# Mutating a minibinder against YgiN

The target is the quinol monooxygenase YgiN from Parasphingorhabdus.

Target sequence: MIMVQGWVEIAEQDFATIRPAVADMMKTSASEPGCLHYSFSQDAARPDLFHIVERWKSEADLNAHFQTEHMARFNAALASVKIGKMDVRMYEGEEVRVMMQS

Starting binder, the first reference: GLLIELGMNQFPILKFLSEQDDRDLAKEFADANLELHKNPTDDEIREIKAKLRRALKRIRDIAEEAAADDDDESTKRVLRIVKRLIKKLDQ

Predicted complex (target, then binder):
């Protein structure tokens, strides 16, 4: 299992312009057969800070994700806004246990 | 393959161009990449690859100038990425 975790700074007004593209990216990525989780979330205390969490079955599935039309469409939308500081990391590992689930 | 390389590296390139305040070039590069996903004909693929190569050469030139002015490791990485992509397009 592959986990991608990080954060990015995008001015709140710039994020507002790409919000529909972000929503589309989340929805279409979540439909990929190798995608276990895909989220892009505004920080509750920092309106210009966005957290990234993704889980993939394998690195091959993450590589397939990079080749998708929705990735290219999302990147085309990102070309219109200023991207600030960021830190994004890839981890390989397995779930230890389910702690809570509804 | 070329689509994997473009997908993996498009964001670092877009971030670099954002830092250079070059929205027109960022859009040119990203839009050309998106065109590859719209079932292009062989003639269209050749034209799209030519657009990508032109954009990447301009990005390379900007990154070379930026690296000369500022010894920033992230700029050097973008330069290496862009040079590799240009080489792949020549194949």
């Amino acid at each position: 299992m592959i986990m991608v975790q990080g954060w990015v700074e995008i001015a709140e007004q710039d994020f507002a312009t790409i919000r529909p593209a972000v929503a589309d990216m989340m929805k279409t990525s979540a439909s990929e057969p190798g995608c276990l989780h895909y989220s892009f979330s505004q920080d509750a205390a920092r309106p210009d800070l966005f957290h990234i969490v993704e889980r993939w079955k394998s690195e091959a599935d993450l590589n397939a994700h990079f080749q998708t039309e929705h990735m290219a469409r999302f990147n085309a939308a990102l070309a219109s806004v200023k991207i600030g500081k960021m830190d994004v990391r890839m981890y390989e590992g397995e779930e230890v246990r389910v702690m809570m689930q509804s | 393959g070329l689509l994997i390389e473009l997908g993996m590296n498009q964001f670092p390139i877009l971030k670099f161009l954002s830092e250079q305040d070059d929205r027109d070039l960022a859009k040119e590069f990203a839009d050309a990449n998106l065109e590859l996903h719209k079932n292009p004909t062989d003639d269209e693929i050749r034209e799209i690859k030519a657009k990508l190569r032109r954009a990447l050469k301009r990005i390379r030139d900007i990154a070379e100038e930026a690296a000369a002015d500022d010894d920033d490791e992230s700029t050097k990485r973008v330069l290496r990425i862009v040079k590799r992509l240009i080489k792949k397009l020549d194949q």

All structures and binding effects here are computed, and confirming them would take experiments.

## Binder helices 1 and 2 along the target helix

The first mutant changes binder Leu14 to Lys and Leu34 to Phe, and it ranks far lower. In the reference, Leu14 rests against target Asn75, and Leu34 against target Ala72 and Arg73. The mutant cannot be placed reliably on the target, so the added charge, the added bulk or both could be responsible.

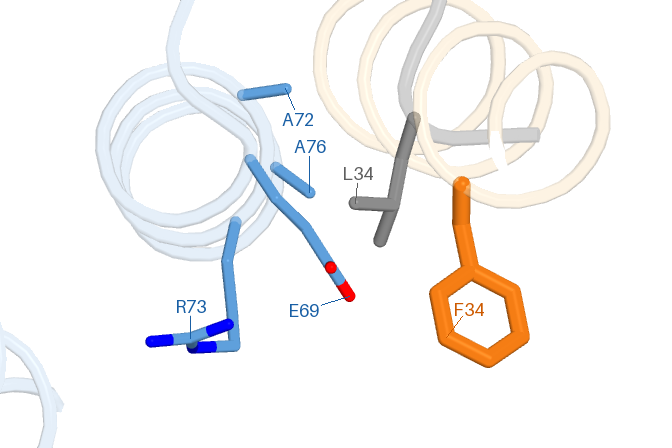
Leu34 to Phe laid onto the reference pose, with the old side chain gray, the new one orange, and target Glu69, Ala72, Arg73 and Ala76 blue. In every panel, a dashed line is a polar contact in that particular model; the description keeps to bonds found in a majority of the models.

With Ile4 to Ala in helix 1, the modelled interaction gets stronger, and this mutant becomes the reference. Both side chains touch target Gln67. Binder Gln10 gains a hydrogen bond to target Asn75, while binder His37 loses one to the backbone of target Gln67, which suggests a small shift in how the binder sits.

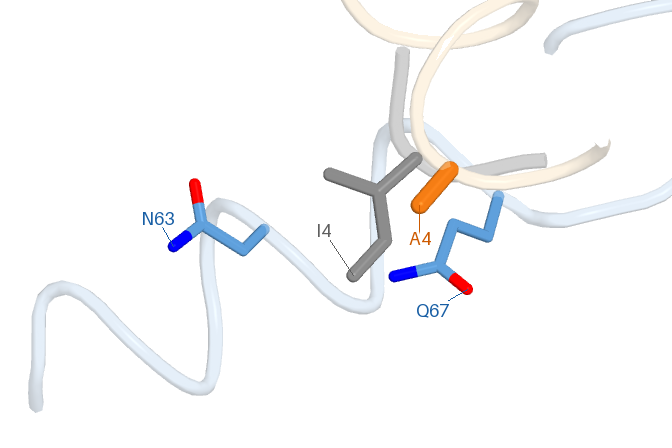
Ile4 to Ala beside target Asn63 and Gln67.

Combining Gly1 to Asn, Leu3 to Ile and Met8 to Glu has a positive predicted effect, and all three are carried forward. Before and after, binder position 1 has no stable contact, position 3 grazes target Gln67, and position 8 grazes target Phe66. These contacts do not explain the gain.

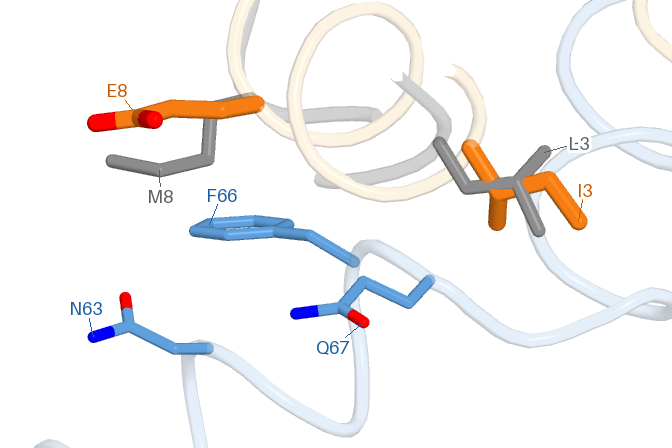
Met8 to Glu and Leu3 to Ile near target Asn63, Phe66 and Gln67.

The Gln10 to Lys mutant is predicted to bind much more weakly. Lysine lies against target Met71, Phe74 and Asn75 but lacks glutamine's hydrogen bond. Further along helix 1, Phe11 loses target Ile83, and Lys15 loses a hydrogen bond to the backbone of target Gly84. A long, charged side chain here may unsettle the helix's fit.

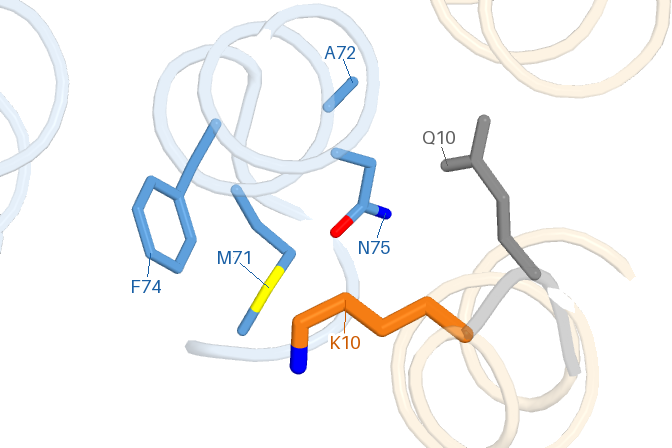
Gln10 to Lys among target Met71, Ala72, Phe74 and Asn75.

## Binder helix 3 and the edges of the interface

Glu44 to Gln leaves the ranking about the same, and the reference stays. Neither side chain at this helix 3 position makes lasting contact with the target, which may be why the charge matters little.

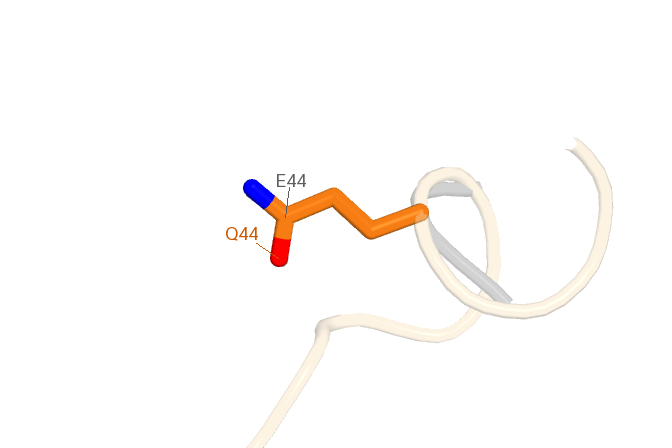
Glu44 to Gln, with no target residue near enough to draw.

For Leu34 to Arg in helix 2, the predicted effect is strongly negative. Arginine still meets target Ala72 and Arg73 and also reaches Ala76, but binder Ala26 loses target Ala79, and the Lys15 hydrogen bond disappears again. A target patch of two alanines and an arginine probably suits leucine better than another positive charge.

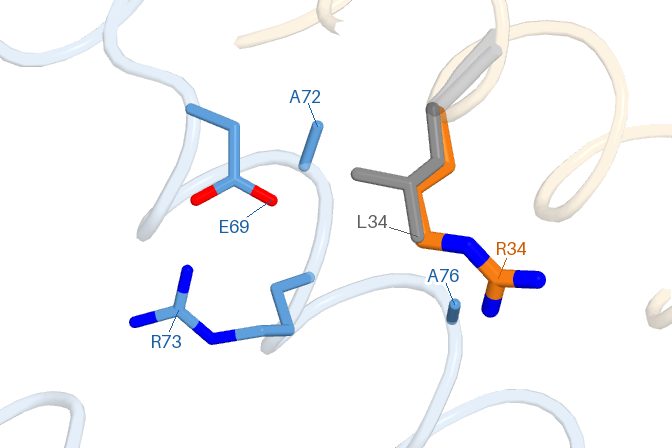
Leu34 to Arg facing target Glu69, Ala72, Arg73 and Ala76.

Lys38 to Pro, in the loop after helix 2, ranks lower. Either residue only brushes target Glu69, yet binder His37 loses target Ala72, and binder Gln10 and Lys15 lose their hydrogen bonds. Proline's restricted backbone may reshape the loop and disturb contacts further away.

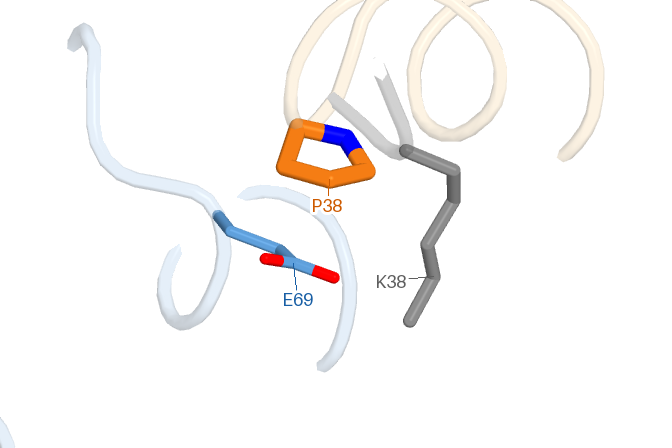
Lys38 to Pro next to target Glu69.

Together, Asn1 to Ser, Ala4 to Ile and Lys57 to Glu have a roughly neutral predicted effect and are not kept. Binder positions 1 and 57 have no stable contact either way, position 4 still meets target Gln67, and binder Arg23 gains target Ser80. Isoleucine returns without a net penalty, so alanine's earlier advantage may depend on the surrounding sequence.

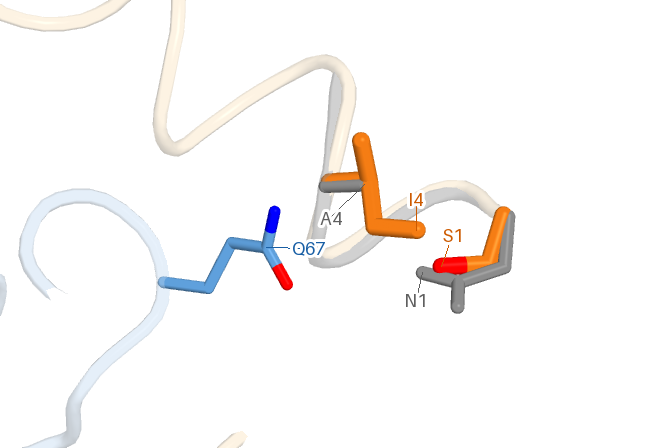
Ala4 to Ile and Asn1 to Ser with target Gln67.

## The target helix and its adjoining loop and strand

A mutant carrying Gln10 to Ser, Lys15 to Asn and Arg23 to Leu ranks about level with the reference, which stays. Serine touches target Asn75 without the hydrogen bond. Asparagine gives up target Ile83 but keeps target Met86 and the Gly84 backbone bond. Leucine settles on target Val81, which arginine only skimmed. These trades may cancel, and the Gln10 hydrogen bond appears dispensable.

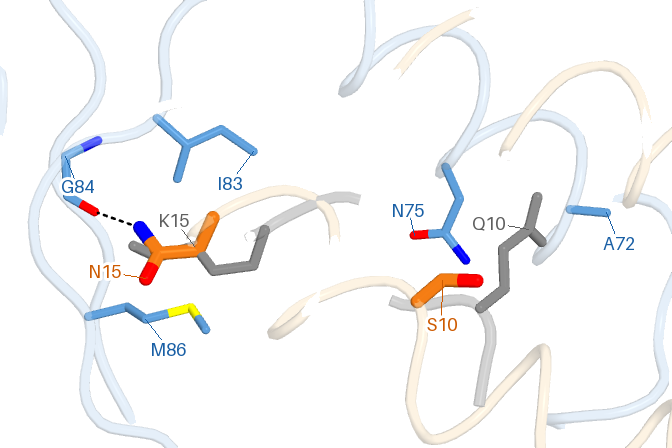
Lys15 to Asn and Gln10 to Ser near target Asn75, Ile83, Gly84 and Met86.

When Ala26 to Val accompanies Leu34 to Phe, the modelled interaction gets much weaker. In the reference, these helix 2 positions cover target Ala79, Ala72 and Arg73, but the mutant yields no dependable bound arrangement. Both Phe34 mutants behave this way, which casts suspicion on the ring without isolating it.

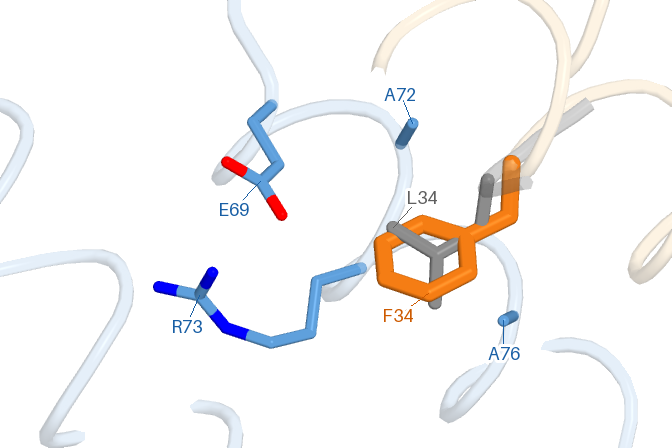
Leu34 to Phe with target Glu69, Ala72, Arg73 and Ala76.

The predicted effect of Ser18 to Leu plus Arg23 to Glu is negative. Leucine spreads across target Ala79 through Lys82 but cannot make serine's hydrogen bond to the backbone of target Ile83. Glutamate meets target Ser80 more fully than arginine did, and binder Asp21 gains a salt bridge to target Lys82. These additions apparently fail to offset the losses, which also include the Gln10 hydrogen bond and binder Ala26's contact with target Ala79.

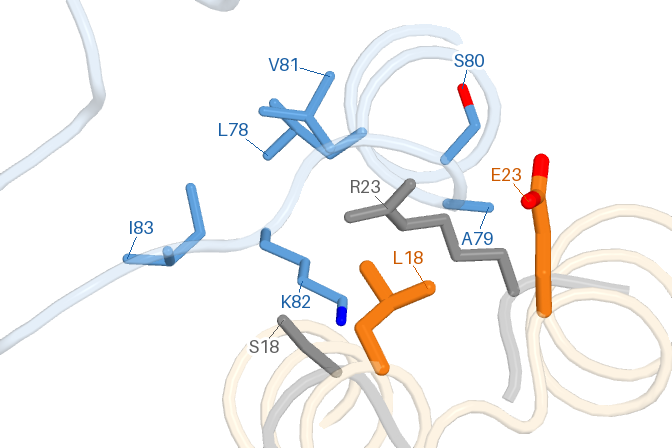
Ser18 to Leu and Arg23 to Glu along target Leu78 through Ile83.

With Ser18 to Glu, Ala26 to Ile and Lys27 to Ala, the binder ranks far lower. Glutamate touches target Lys82 instead of bonding to the target Ile83 backbone. Isoleucine keeps target Ala79, while binder position 27 loses its faint contact with target Ala76 and Ala79. The missing hydrogen bond is a plausible cause, though bulk at position 26 could contribute.

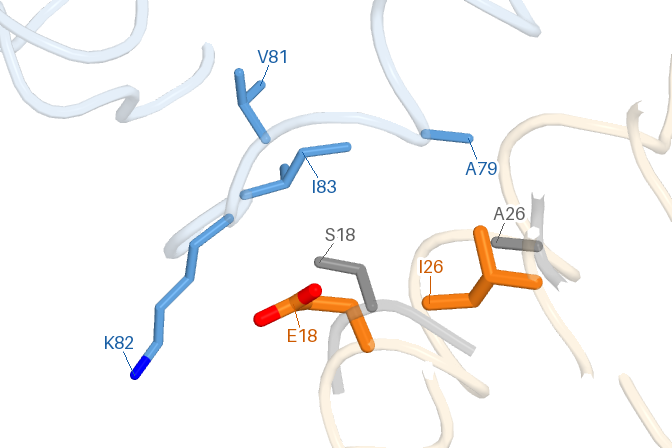
Ser18 to Glu and Ala26 to Ile beside target Ala79, Val81, Lys82 and Ile83.

Gln10 to Lys, Lys15 to Asp and Arg23 to Gln give a mutant predicted to bind far more weakly. In the reference, Gln10 and Lys15 hydrogen-bond to target Asn75 and Gly84, and Arg23 makes only glancing contacts. The mutant's placement is too uncertain for comparison. Lys10 is already costly alone, so the share of the other mutations is unknown.

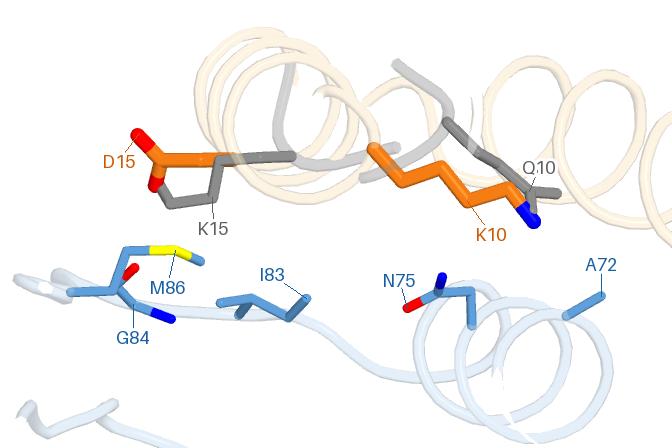
Lys15 to Asp and Gln10 to Lys with target Asn75, Ile83, Gly84 and Met86.

Pairing Gln10 to Gly with Phe11 to Met makes the modelled interaction stronger and gives a new reference. Glycine hardly reaches target Asn75, and methionine keeps target Leu78 and Met86 but not Ile83. Binder Lys15 loses its hydrogen bond, while Asn1 gains one to target Gln67. Binder Glu8 settles against target Phe66, and binder Leu14 against target Ala79. Less bulk may let helix 1 seat better, but neither mutation can be credited alone.

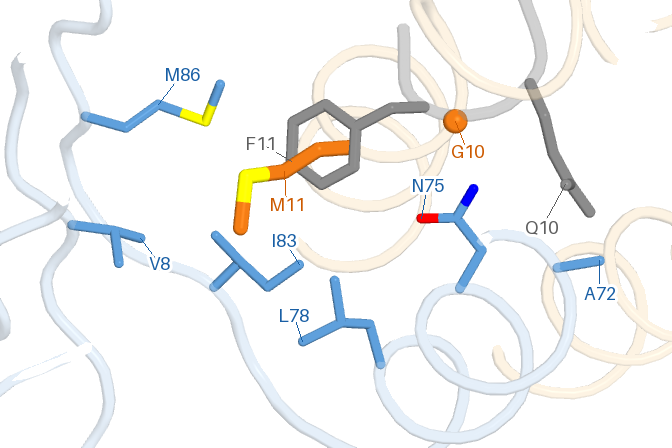
Phe11 to Met and Gln10 to Gly near target Asn75, Leu78, Ile83 and Met86.

Met11 to Leu with Ser18 to Tyr ranks lower. Leucine retains target Leu78 and Met86 and adds Ile83. Tyrosine lies on target Val81 and Lys82 without serine's hydrogen bond, and binder Ala26 loses target Ala79. The pattern echoes the earlier Ser18 replacements, making tyrosine the likelier cause.

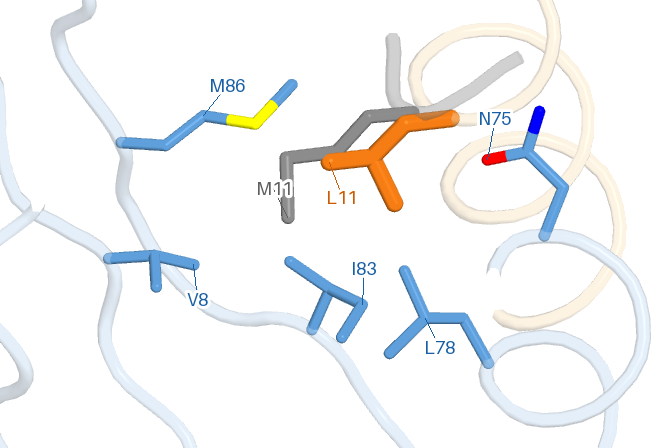
Met11 to Leu among target Val8, Asn75, Leu78, Ile83 and Met86.

After Glu8 to Asp and Lys15 to Phe, the modelled interaction gets weaker. Aspartate preserves the contact with target Phe66. Lysine had run along target Ile83, Lys85 and Met86, whereas phenylalanine meets target Gly84 and Met86. A rigid ring may follow this strand less well, although the shorter acid could also matter.

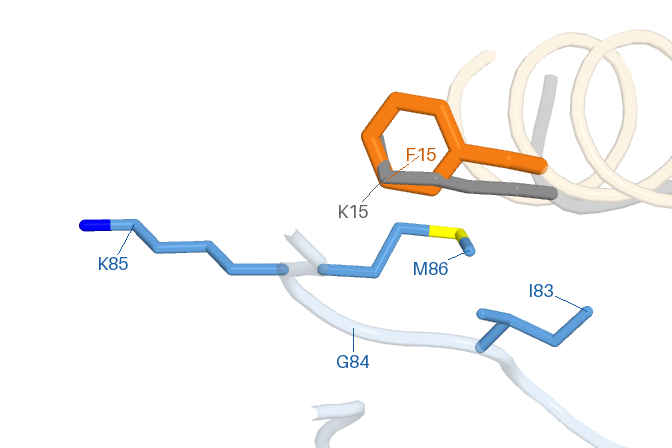
Lys15 to Phe against target Ile83, Gly84, Lys85 and Met86.

Gly10 to Leu, Arg23 to Gln and Ala30 to Val together have a negative predicted effect. Leucine restores contact with target Asn75, glutamine remains marginal, and valine extends from target Ala76 to Ala79. However, binder Lys15, Ala26 and Lys38 lose their close contacts with target Lys85, Ala79 and Glu69, respectively. The larger side chains may prop the surfaces apart.

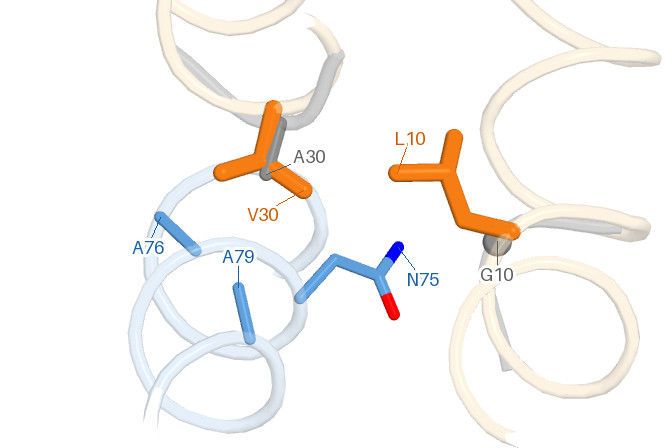
Ala30 to Val and Gly10 to Leu facing target Asn75, Ala76 and Ala79.

## The whole interface

The best design carries Gly1 to Asn, Leu3 to Ile, Ile4 to Ala, Met8 to Glu, Gln10 to Gly and Phe11 to Met. It ranks far higher than the start, and its interface is predicted with confidence.

Final binder: NLIAELGENGMPILKFLSEQDDRDLAKEFADANLELHKNPTDDEIREIKAKLRRALKRIRDIAEEAAADDDDESTKRVLRIVKRLIKKLDQ

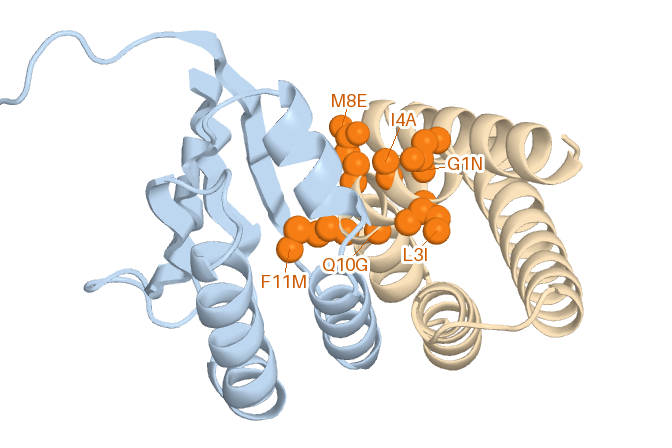
The final complex, with the target pale blue, the binder pale orange and side chains that differ from the start as orange spheres.

The predictions favor a nonpolar centre of modest bulk. Binder Met11 covers target Leu78 and Met86, binder Leu14 meets target Asn75 and Ala79, and binder Leu34 rests on target Ala72 and Arg73. Small residues at binder positions 10, 26 and 30 appear to leave room for the target helix.

Around this centre, they favor keeping binder Ser18 for its hydrogen bond to the target Ile83 backbone, and a polar residue such as Lys15 along the target strand. At the other end, binder Asn1, Ile3 and Ala4 meet target Gln67, and binder Glu8 meets target Phe66. Binder His37 and Lys38 engage target Glu69, the lysine through a salt bridge.

The clearest things to avoid in the binder are Lys10, Arg34 and Pro38, each unfavorable on its own. Replacing Ser18, enlarging Ala26 or Ala30, and placing phenylalanine at 15 or 34 also accompany lower rankings, though they are tested only alongside other mutations. Extra contacts from a larger side chain often come with losses elsewhere, so the predictions favor a close overall fit over added bulk.